Mutating an antibody against molybdenum cofactor guanylyltransferase

The site on this Cytophagales molybdenum cofactor guanylyltransferase poses a mixed chemical problem. Helices, a short strand and loops place greasy side chains beside polar groups, and a binder must cover the former without stranding the latter away from water. All structures and binding outcomes here are computed, not measured.

The target sequence is MTKPTLYGLVLAGGQSTRMGRDKALLSYHGLPQRDHVFQLLSRFCKKVFTSVGHSKPNELVTNPIKDAFSIKGPLNGILSAFQQHEGVAWITMPIDMPLVNDQTIQLLIAHRDIEKVATCFYDSDGKNPEPLLTLWEPKAAHLLRAFYDEGKTSPREFLISADINLLRIPDVNLLKSINTPEEFDSLQGLRKK

The starting antibody Fv is VH: QVQLVQSGSEVKKPGASVKVSCKASGYKDIYFYTSWVRQAPGQGLEWMGWIFPFNGGTKYGNNLQGRVTVTTDTSTATAYMEVRSLTSDDTAVYYCARGSISVSPGPGEVWGQGTLVTVSS VL: DVVMTQSPLSLPVTLGQPASISCRSSQSLLLFIGLDGLNWFQQRPGQSPRRLIYKASKRDSGVPDRFSGSGSGTTFTLKISRVEAEDVGIYYCMQDPGFQMTFGQGTKVEIK

HC and LC mark the antibody's heavy and light chains, each numbered sequentially. Every variant is compared with the template, the best design so far. The first template is the starting antibody, which has no reliable modelled position on the target.

Problem: With HC Y31D in CDR-H1 and HC I101D in CDR-H3, is the binder predicted to become less sticky?

Solution: Yes, less sticky. Two largely hydrophobic side chains become acids, which are costly to bury. Neither design docks reliably, however, so contacts cannot explain the loss. The template stays.

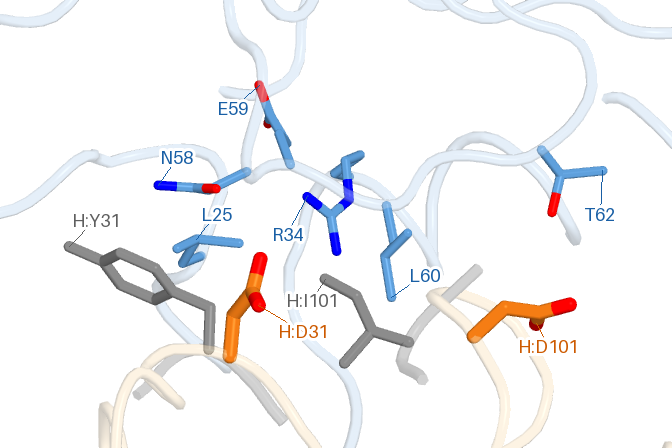
HC Y31D and I101D near target L25, R34 and E59, with old side chains gray, new ones orange and target residues blue. The close-ups each come from a single predicted structure, whose polar contacts are dashed; a bond that most other predictions lack is treated as absent in the text.

Problem: Do HC S102Y and V103L, both in CDR-H3, make the binder stickier in the prediction?

Solution: No, less sticky. Both mutations add bulk, but the placement is uncertain before and after, so neither can be singled out. The pair is dropped.

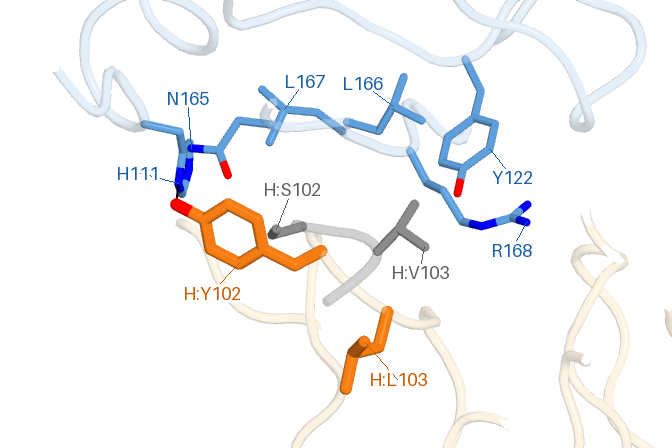
HC S102Y and V103L with target Y122, N165, L166 and R168.

Problem: Identify the predicted impact of LC P97L, in CDR-L3, on binding strength.

Solution: Predicted strength decreases. Removing proline may relax the loop, though there are no trustworthy contacts to confirm this. Proline is kept.

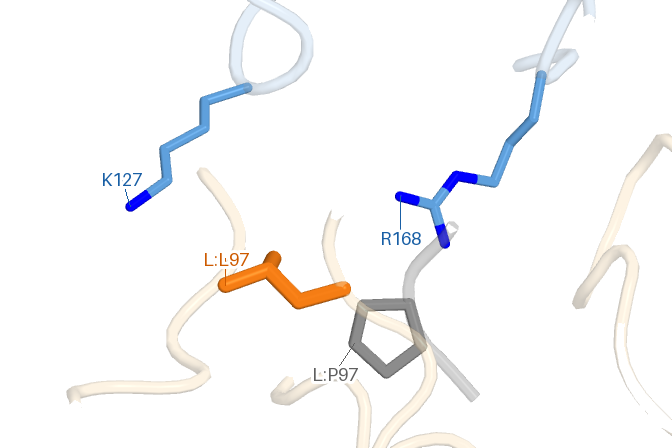
LC P97L with target K127 and R168.

Problem: Say what HC P107R, in CDR-H3, does to the modelled interaction.

Solution: It tightens the modelled interaction, and the antibody now takes a defined position. The arginine itself makes no lasting contact with the target, so the gain is probably indirect, perhaps through a loop shape that proline prevented. This variant becomes the template.

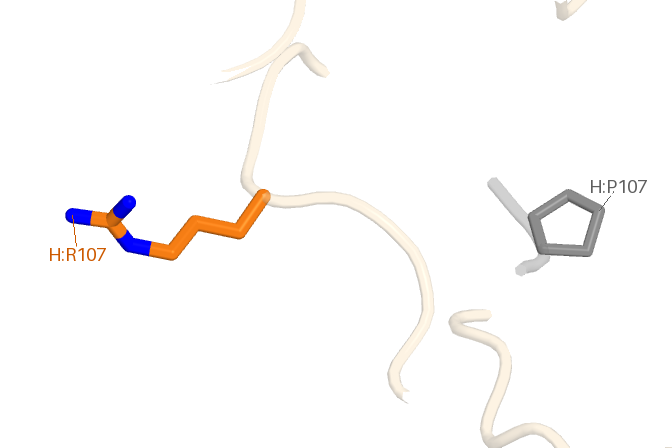
HC P107R, with no target residue near enough to draw.

Problem: What is the verdict on LC F99Y, in CDR-L3?

Solution: Detrimental to predicted binding. LC F99 rests against target R168 and P170, whereas the tyrosine variant has no dependable placement. The added hydroxyl may find too little room or no partner. The mutation is set aside.

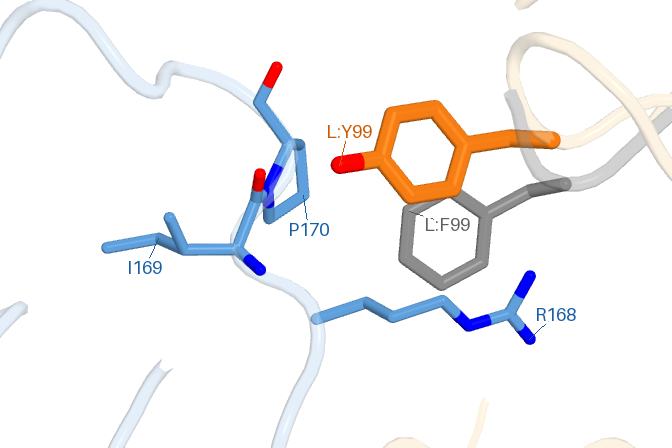
LC F99Y with target R168, I169 and P170.

Problem: With HC Y31L, in CDR-H1, is the binder expected to become less sticky?

Solution: Yes, much less sticky. HC Y31 lies against target A110 on a helix, and its backbone hydrogen-bonds to target H111. With leucine, the docking becomes uncertain, suggesting that hydrophobicity alone cannot replace the broad, flat ring. Tyrosine stays.

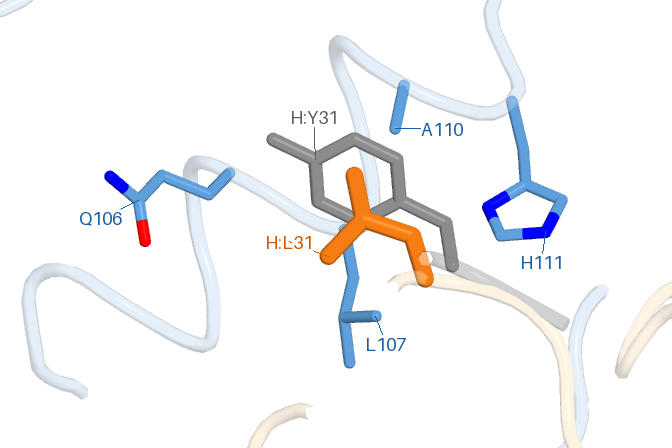
HC Y31L with target L107, A110 and H111.

Problem: Does HC Y31D, this time alone, make the binder stickier in the model?

Solution: No, far less sticky. The fit against target A110 and H111 gives way to an unsettled complex. Aspartate is short and charged, and probably a poor cover for alanine's methyl group. The template is unchanged.

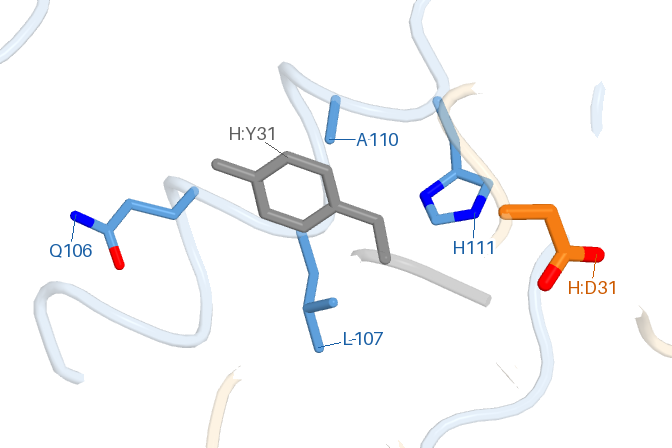
HC Y31D with target L107, A110 and H111.

Problem: Identify the predicted impact of HC S100P in CDR-H3 together with LC D96G in CDR-L3.

Solution: Predicted binding strength falls sharply. HC S100 only grazes target H111, but LC D96 holds target R168 through a salt bridge and a hydrogen bond from its own backbone. The variant has no clear docking. Glycine removes the charge and proline constrains CDR-H3, so either could be responsible. Neither is kept.

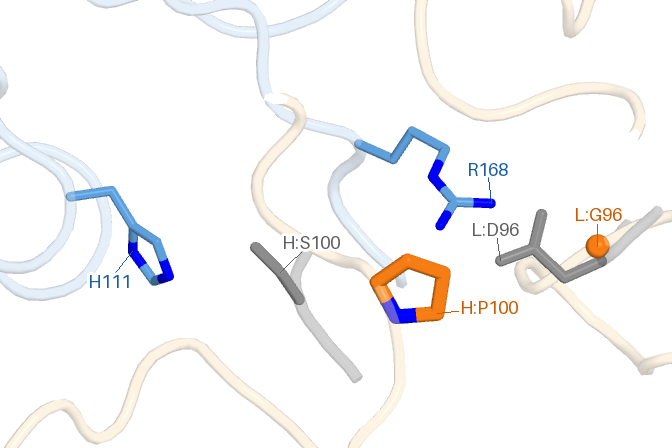
LC D96G and HC S100P with target H111 and R168.

Problem: Say what HC Y31E does to the modelled interaction.

Solution: It greatly loosens the modelled interaction. Tyrosine's contacts with target A110 and H111 are replaced by no reliable arrangement. Glutamate reaches farther than aspartate, yet it too offers a charge where a ring seems to fit. The template stands.

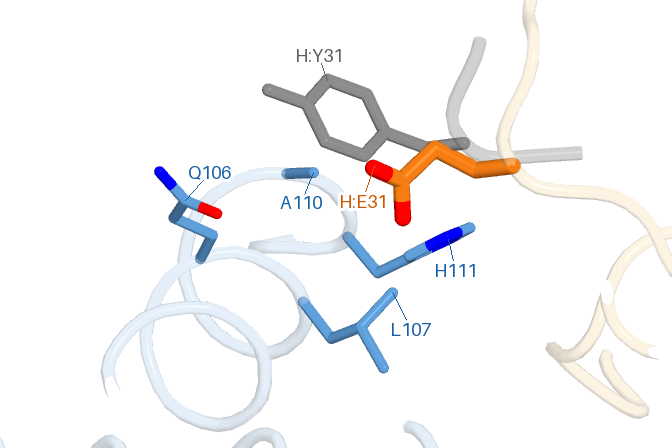
HC Y31E with target Q106, A110 and H111.

Problem: What is the verdict on HC S104I, in CDR-H3?

Solution: Strongly detrimental in the prediction. The serine hydrogen-bonds to the backbone of target I164 and L166, at the strand's edge. Isoleucine has no hydroxyl and is bulkier, which plausibly explains why the variant fails to settle. Serine is retained.

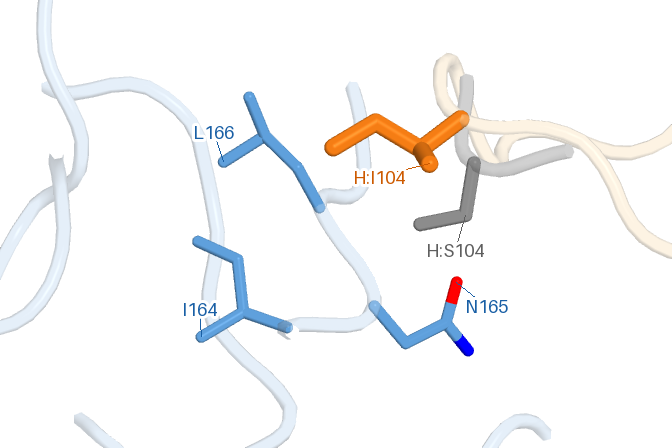
HC S104I with target I164, N165 and L166.

Problem: With HC S100E and LC F99E, is the binder predicted to become less sticky?

Solution: Yes, by a wide margin. The template brushes target H111 with HC S100 and covers target R168 and P170 with LC F99, while the variant's position is indeterminate. An acid near arginine might seem attractive, but it sacrifices nonpolar surface. The two mutations share the result, and both are discarded.

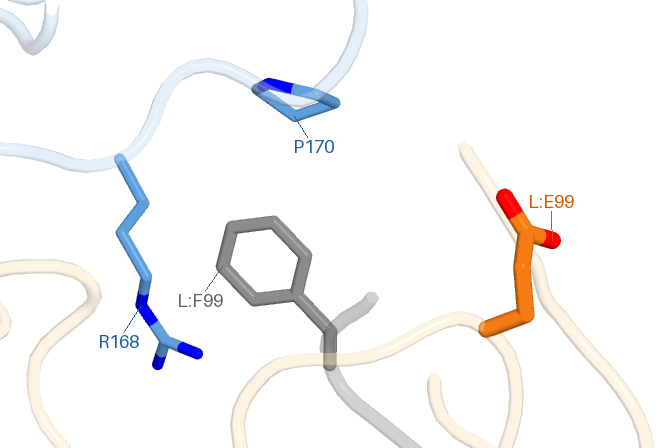
LC F99E with target R168 and P170.

Problem: Does HC Y31A make the binder stickier in the prediction?

Solution: No, much less sticky, with no dependable docking. Alanine adds no charge and can still make the backbone bond to target H111, so the loss points to the missing tyrosine side chain, which covers target A110. Tyrosine remains.

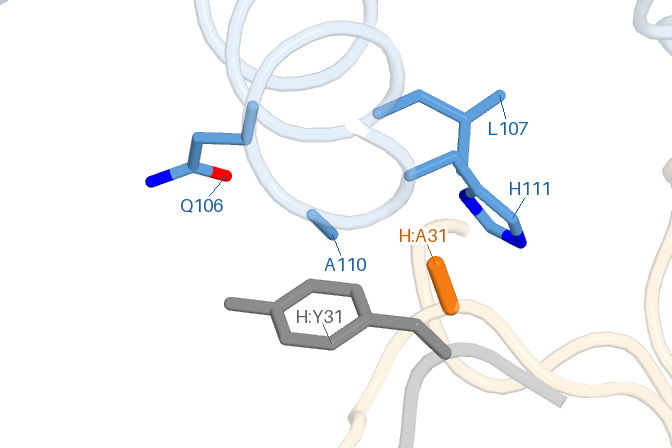
HC Y31A with target L107, A110 and H111.

Problem: Identify the predicted impact of HC Y31P with HC S104F.

Solution: Predicted binding strength drops steeply, and the placement becomes unclear. Proline removes the ring beside target A110 and H111, while phenylalanine removes the hydroxyl bonded to the backbone of target I164 and L166. Both positions are sensitive on their own, so the blame cannot be divided. The pair is rejected.

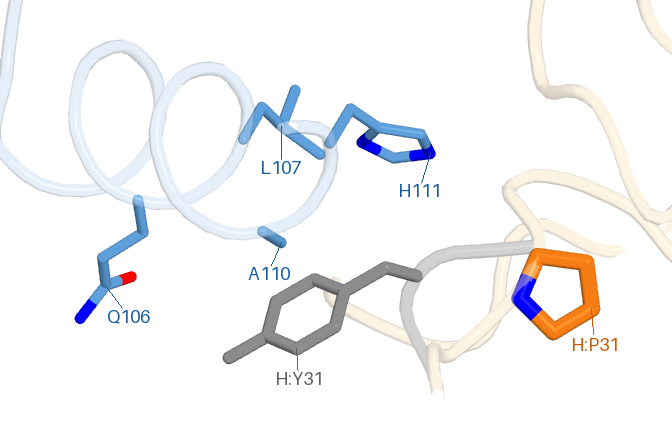
HC Y31P with target L107, A110 and H111.

Problem: Say what HC N55M in CDR-H2 and LC F99L in CDR-L3 do to the modelled interaction.

Solution: They tighten the modelled interaction. HC N55 hardly reaches target Q103, whereas methionine nestles against target Q103, L107 and L174. LC L99 keeps contact with target R168 but gives up P170, and LC D96 loses its backbone bond to target R168. Methionine's flexible, nonpolar chain plausibly outweighs these losses, although no variant isolates it. Both mutations enter the template.

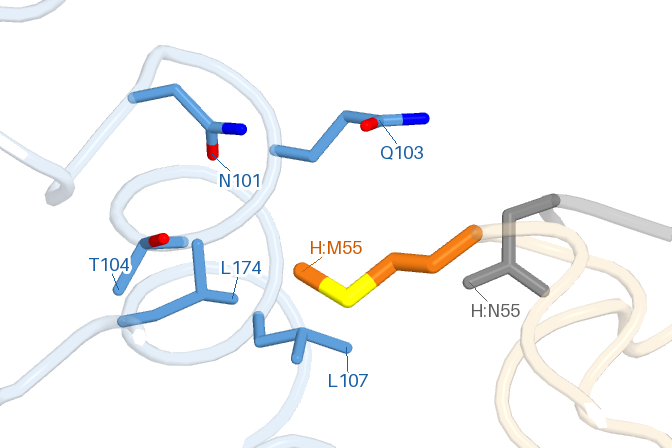
HC N55M with target Q103, L107 and L174.

Problem: What is the verdict on LC I33R, in CDR-L1?

Solution: Beneficial to predicted binding. Isoleucine simply leans on target I160. Arginine keeps that contact and adds hydrogen bonds to the backbone of target I160 and A162. Its hydrocarbon stem likely preserves the packing while its tip reaches carbonyls exposed at a helix end. It is carried forward.

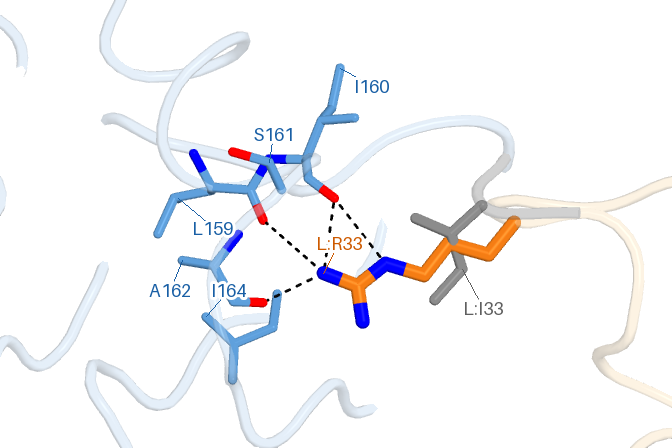
LC I33R with target I160, S161 and A162.

The best design overall carries HC N55M, HC P107R, LC I33R and LC F99L. It is predicted to bind far better than the starting antibody, with moderate confidence in its modelled interface.

Its sequence is VH: QVQLVQSGSEVKKPGASVKVSCKASGYKDIYFYTSWVRQAPGQGLEWMGWIFPFMGGTKYGNNLQGRVTVTTDTSTATAYMEVRSLTSDDTAVYYCARGSISVSPGRGEVWGQGTLVTVSS VL: DVVMTQSPLSLPVTLGQPASISCRSSQSLLLFRGLDGLNWFQQRPGQSPRRLIYKASKRDSGVPDRFSGSGSGTTFTLKISRVEAEDVGIYYCMQDPGLQMTFGQGTKVEIK

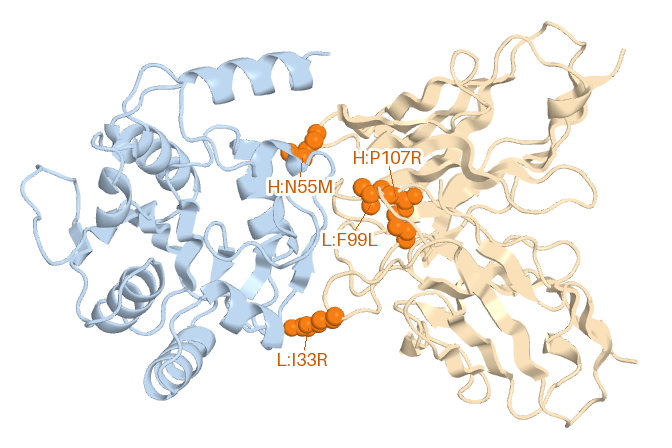
The final complex, with the target pale blue, the binder pale orange and the mutated side chains as orange spheres.

The predictions favor aromatic and nonpolar cover for the target's helical face. HC Y31 lies over target L107, A110 and H111, while HC F52, F54, M55 and I101 gather around target L107. HC Y33, W50, F52 and M55 enclose target P170.

Along the target's strand, the models favor backbone pairing, with HC I101 bonded to target R168 and HC V103 to target L166. Polar side chains complete the fit: HC S102 bonds to target N165, and HC Y33 to the backbone of target R168. On the light chain, LC F32 supplies a ring for target Y122, P129, I160 and L166, LC R33 supplies a long donor for the backbone of target I160 and A162, and LC L99 rests on target R168.

Arginine is preferred to proline at HC 107, despite making no steady contact. The predictions argue against smaller or acidic replacements for HC Y31, tyrosine at LC 99, and bulky hydrophobes in place of HC S104, although that serine's bonds are seen in an earlier template rather than in the final interface.